Scientist: An asparagine in a target loop sits where all three CDRs of this nanobody meet. The target is an AbiEii/AbiGii toxin family nucleotidyl transferase from Actinomycetota.

Target: MLLDSYANAAADRRSKQNMLRFHRIWIGDPMETLRTEMAPALLKSNCDWATTGAGASLLMVPYLTEVTRIDLYVDAELMSNPTRLSSLLGARIVEHGQVIEVRELPTVMSVNGPVVEGIQVALPIRVYADLLAAGGRWAEAAQHLREDLGDRTQA

Starting nanobody: QVQLQESGGGLVQAGGSLRLSCAASGTTSSINTMGWYRQAPGKERELVASIYGSGFKNYADSVKGRFTISRDNAKNTVYLQMNSLKPEDTAVYYCAVILKRLSLGEPPKQYWGQGTQVTVSS

This is the structural model for those sequences.
Amino acid sequence: MLLDSYANAAADRRSKQNMLRFHRIWIGDPMETLRTEMAPALLKSNCDWATTGAGASLLMVPYLTEVTRIDLYVDAELMSNPTRLSSLLGARIVEHGQVIEVRELPTVMSVNGPVVEGIQVALPIRVYADLLAAGGRWAEAAQHLREDLGDRTQA
Amino acid sequence: QVQLQESGGGLVQAGGSLRLSCAASGTTSSINTMGWYRQAPGKERELVASIYGSGFKNYADSVKGRFTISRDNAKNTVYLQMNSLKPEDTAVYYCAVILKRLSLGEPPKQYWGQGTQVTVSS
């Protein structure tokens, strides 16, 4: 699969997905909170999940210097239960001002990324597509990730 | 099914080096991650290093800068180069593979080698 064709299809699916929005105050910073609180809670839930976006990018390549929003994919069970998600994330549901965005896992393959410090990262080609679709500094991060993926890497 | 064959353990003086190898055979296209774990007497098994796909590597803090994981894709073999060995590295080292998940709601299947003893004398 060509990276550009995959990225275009992934961006189209992402724009059509329902999204849950959460707010919380971080202990330290977003990545520390993800590593020490949210990821352990999601792991103990026995539900499927993975992180994408800027946090996933930082875990894989050292380009972004700051992560201000956590982006997660979760299974359909968690998506249908925002109250349980709120509890697991230590966060409250909001309509605006979110620092956590949650979407349903698009495929089972999305959970087949690396695990870094106990954090499940989404499939790297999915992370690439998500970063590219967001634009700006995220799209710049996508290009650094693309260098590690390369057209010769067939994950 | 995946079968794992480990080699390379042994006795070495502190400051020395060893290289562990683990060859995977069987349905190796289903492998997501290969790695090394270790277990010292009286302690829990812990991750030492893992390699995802063809390149992304993860290391325990205690071995960073001293150990290097690598993979020969053509042979489906993972290596752990262990340099500057310390008595604290003494343990049974296990090769492990974690398979790609094909369905949600089930834990990933994983396979373990028999283990190889690494002993670092002072």

Colleague: That is target N112, touched by binder N32 in CDR1, Y52 in CDR2 and R101 in CDR3. Numbering is sequential along each chain, not an antibody scheme. All structures and outcomes here are predictions, untested by experiment.

Scientist: Does the binder step F56V+N58T improve binding? F56 rests against target M60, P114 and V116, while N58 grazes target V115 and E117.

Colleague: No, predicted binding is far worse, with no reliable pose. Valine may be too short to cover that hydrophobic patch, though either mutation could be responsible.

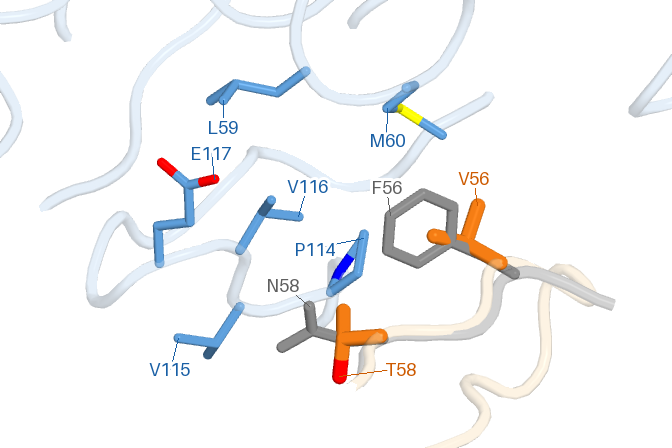
F56V+N58T laid onto the earlier pose near target M60, P114 and V116, with old side chains gray, new ones orange and target residues blue. These views use one predicted model apiece and draw its polar contacts as dashes; the text follows the consensus of the predictions, so the two can differ.

Scientist: Does Y52L+N58W favour or disfavour binding? Y52 hydrogen-bonds to the target's N112 backbone and contacts its N112, G113, P114 and P124; binder N58 is peripheral.

Colleague: It is predicted to disfavour binding, and placement becomes uncertain. Leucine lacks tyrosine's ring and hydroxyl, a plausible cost, but the bulky tryptophan may contribute.

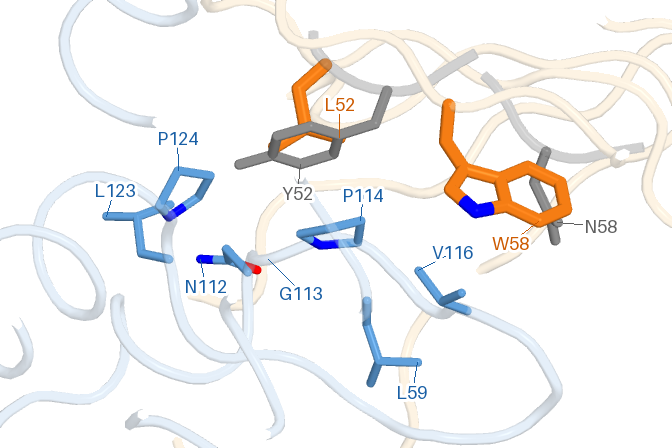
Y52L+N58W near target N112, G113, P114 and P124.

Scientist: What would S54F+R101K do to engagement? S54 has no stable partner. R101 forms a salt bridge with target D48, touches V111 and makes a backbone hydrogen bond with N112.

Colleague: Stronger engagement is predicted, making this the incumbent, the design that steps now build on. F54 meets target R152 and K101 keeps arginine's contacts, although binder L104 loses target V111. A ring against arginine may help, but neither mutation is tested alone.

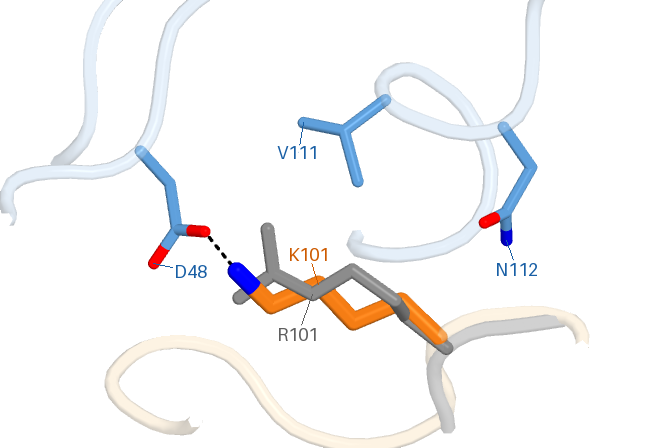
R101K with target D48, V111 and N112.

Scientist: Does F54Y+F56G reduce binding? Here F54 lies against target R152, and F56 against target M60.

Colleague: Yes, it greatly reduces predicted binding, leaving no dependable pose. I suspect the missing ring at 56, since glycine offers the methionine no side chain, but the added hydroxyl at 54 could matter.

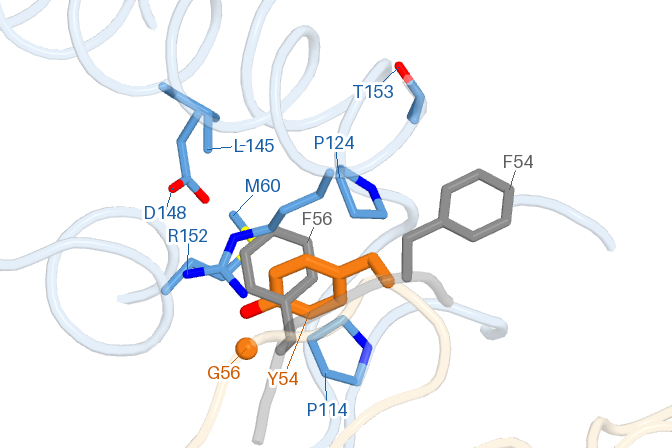
F54Y+F56G near target M60, P114 and R152.

Scientist: Is N32Y+G55L worth pursuing? N32 sits against target N112, and G55 just brushes target R152.

Colleague: No, it is predicted to bind far worse. Y32 still meets N112 and L55 still only brushes R152, so the contacts don't explain the drop.

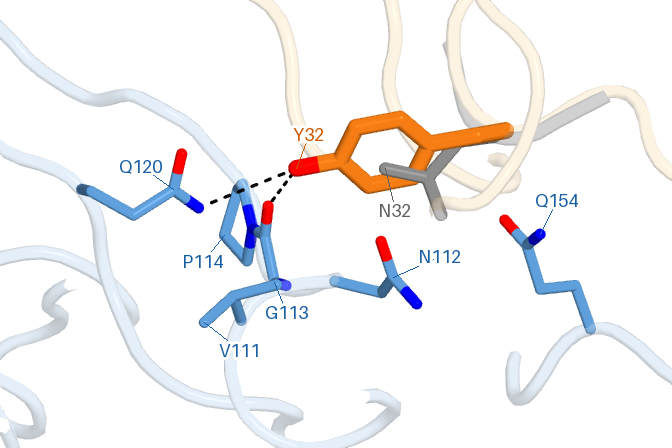
N32Y near target V111, N112 and G113.

Scientist: Does N32F alone, changing that same neighbour of target N112, improve binding?

Colleague: No, modelled binding is far worse, with no convincing pose. Both aromatic replacements appear in poor variants, suggesting that this spot suits a small polar side chain.

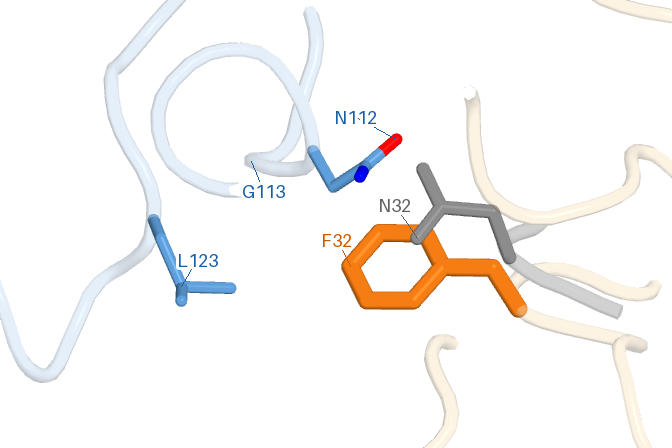
N32F with target N112, G113 and L123.

Scientist: Comment on whether G55W favours binding. The glycine hardly reaches target R152.

Colleague: It favours predicted binding and joins the incumbent. W55 contacts target M60, P124, D148, L149 and R152, while binder F54 loses R152. The broad indole probably fills a partly hydrophobic space that glycine leaves empty.

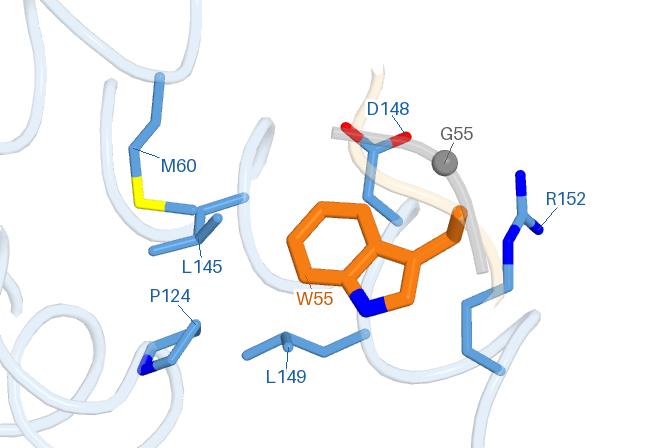
G55W with target M60, P124, D148, L149 and R152.

Scientist: Predict the consequence of W55H, replacing the indole that spans target M60, P124, D148, L149 and R152.

Colleague: Much weaker engagement is expected. H55 touches only target D151 and R152; its smaller, more polar ring apparently cannot cover the hydrophobic residues.

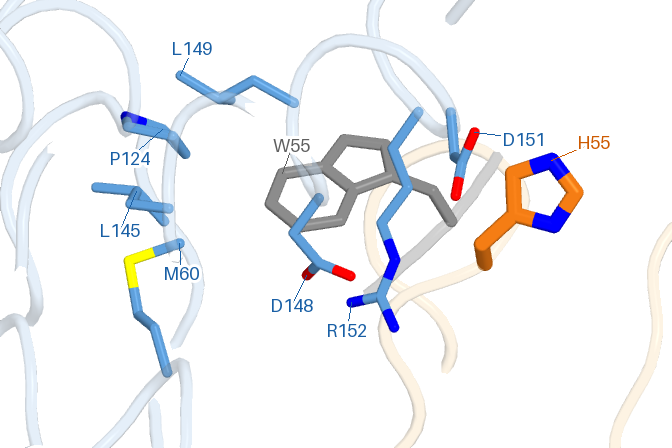
W55H near target M60, L149, D151 and R152.

Scientist: Does L104V+G105L in CDR3 reduce binding? L104 touches target D48 and V108, and G105 makes a backbone hydrogen bond with D48.

Colleague: Yes, predicted binding falls. V104 keeps only V108, and the new leucine has no lasting contact. Binder N32 gains a hydrogen bond to the target's G113 backbone, and K101 gains packing against target D48 and V108, but these seemingly don't repay the losses.

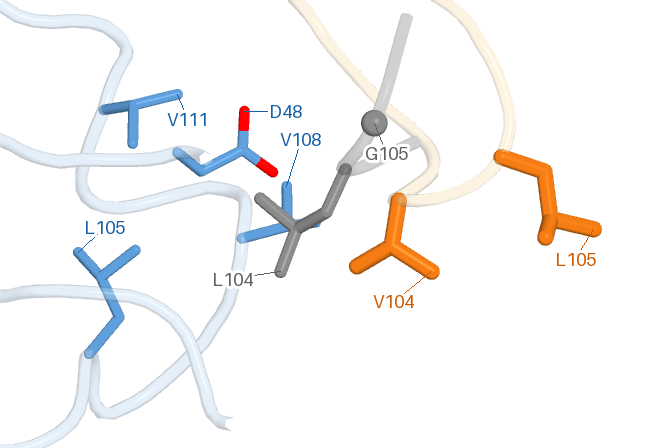
L104V+G105L with target D48, L105, V108 and V111.

Scientist: Is W55L+S103I worth pursuing? W55 covers the target patch around M60 and L149, while S103 skims target V108.

Colleague: No, it is expected to bind worse. L55 reaches only target R152, and I103 still skims V108. Binder N32 gains the G113 bond and K101 the D48 packing. The likely cost is lost coverage at 55, where hydrophobicity alone seems insufficient, though I103 could share the blame.

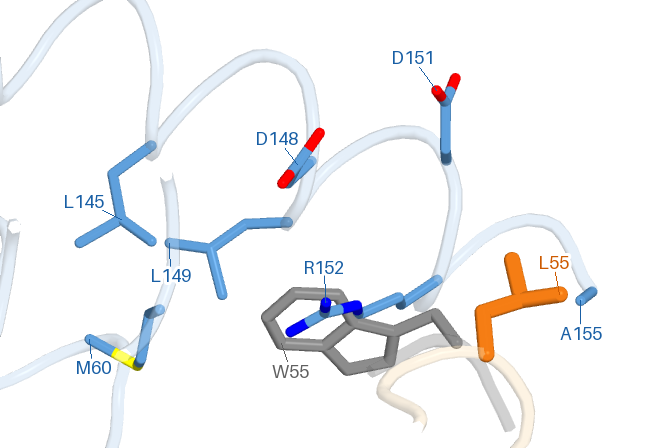
W55L near target M60, D148, L149 and R152.

Scientist: Does Y52Q+F54L improve binding? Y52 bonds to the target's N112 backbone and lies along N112 to P114 and P124; binder F54 now has no regular partner.

Colleague: No, computed binding is far worse, and the pose is unresolved. Glutamine can hydrogen-bond but has no flat ring. Both replacements at 52 point to a need for tyrosine, though each comes with another mutation.

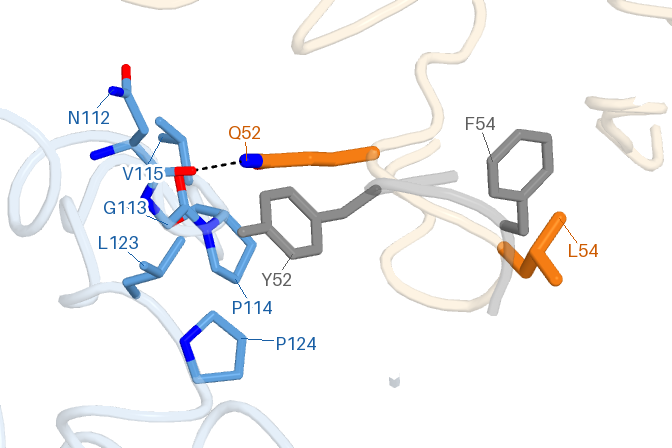
Y52Q+F54L near target N112, G113, P114 and P124.

Scientist: Does F56Y+K101W favour or disfavour binding? F56 covers target M60, P114 and V116; K101 pairs with target D48 and contacts V111 and N112.

Colleague: It strongly disfavours predicted binding, with no trustworthy placement. Tryptophan cannot form the salt bridge, and tyrosine brings a hydroxyl to a nonpolar patch. Either might explain it.

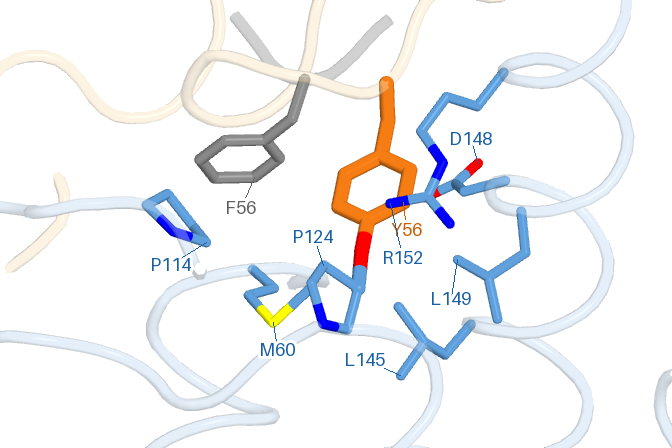
F56Y near target M60, P114 and P124.

Scientist: What would L104Y+P108R do to engagement? L104 contacts target D48 and V108, while the binder's P108 has no consistent contact.

Colleague: Engagement is predicted to strengthen, and both mutations enter the incumbent. Y104 touches target D48, D75, L105, T107 and V108, hydrogen-bonding to the backbones of the last two. R108 hydrogen-bonds to target N112, Q120 and the V111 backbone. Binder N32 also gains the G113 bond, and K101 the D48 packing. Both new side chains offer reach and polar groups, which probably suits the accessible backbone here, but I can't divide the credit.

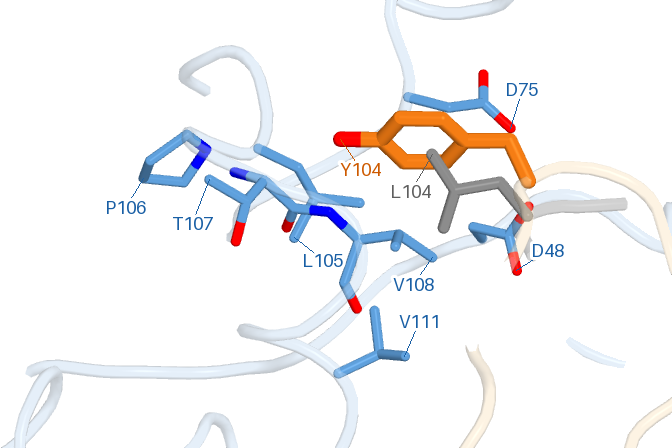
L104Y with target D48, D75, L105, T107 and V108.

Scientist: Does I98K+G105R reduce binding? I98 has no persistent target contact, and G105 has its backbone bond with target D48.

Colleague: No, predicted binding holds about level, and the incumbent stays. K98 finds no partner. R105 keeps the backbone bond, touches target C47 and E77, and forms salt bridges with D75 and E77. Repulsion from nearby target R84 may offset those gains.

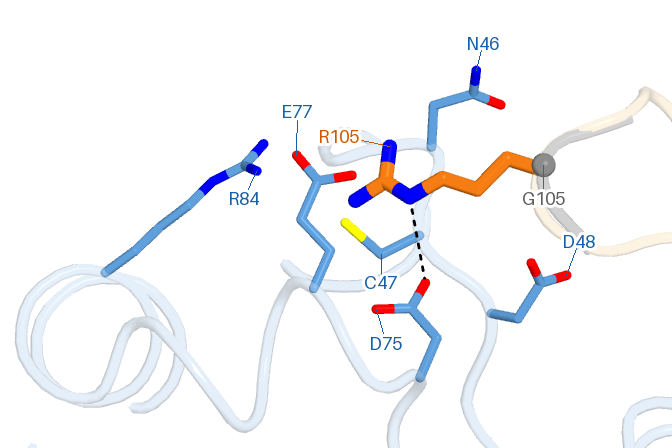
G105R with target C47, D48, D75, E77 and R84.

Scientist: Is F54S+G105R worth pursuing? F54 still lacks a firm contact, and G105 bonds with target D48.

Colleague: Not for binding, which is predicted to be about unchanged. S54 grazes target R152, and R105 keeps just the backbone bond. Its salt bridges don't recur, so they may be too fleeting to help.

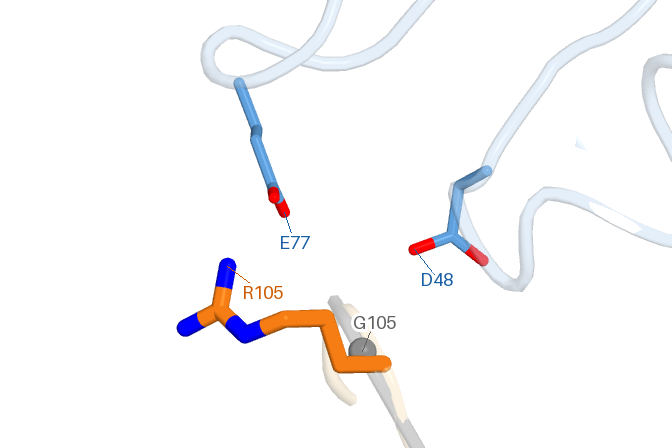
G105R with target D48 and E77.

Scientist: Which design comes out best overall?

Colleague: The incumbent, S54F+G55W+R101K+L104Y+P108R. It is predicted to bind far better than the start, with a confidently modelled interface.

Final nanobody: QVQLQESGGGLVQAGGSLRLSCAASGTTSSINTMGWYRQAPGKERELVASIYGFWFKNYADSVKGRFTISRDNAKNTVYLQMNSLKPEDTAVYYCAVILKKLSYGEPRKQYWGQGTQVTVSS

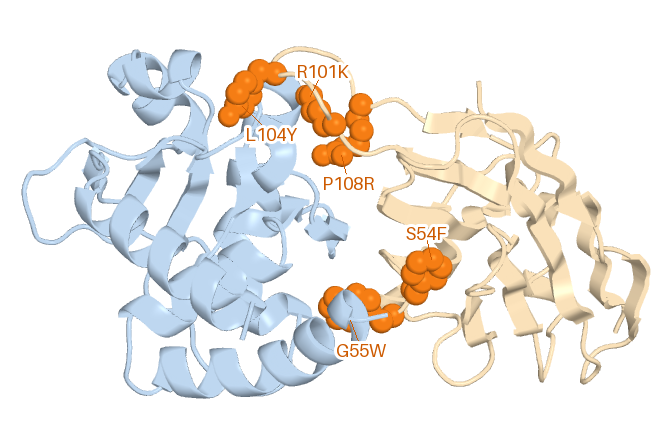
The final complex, with the target pale blue, the binder pale orange and side chains that differ from the start as orange spheres.

Scientist: So what does this target want from a binder?

Colleague: The predictions favour three CDR2 aromatics: Y52 along target N112 to P114, W55 against target M60 and L149, and F56 over target M60, P114 and V116. Only W55 is supported by single mutations. In CDR3 they favour a positive residue at 101 for target D48, a preserved backbone bond at 105, and Y104 with R108 for hydrogen bonds to the target's T107 to N112 stretch.

They argue against shrinking those three aromatics, putting a ring in place of binder N32, or giving up the D48 contacts. Binder position 54 appears tolerant once W55 is present, and extra charge at 105 brings no clear predicted gain.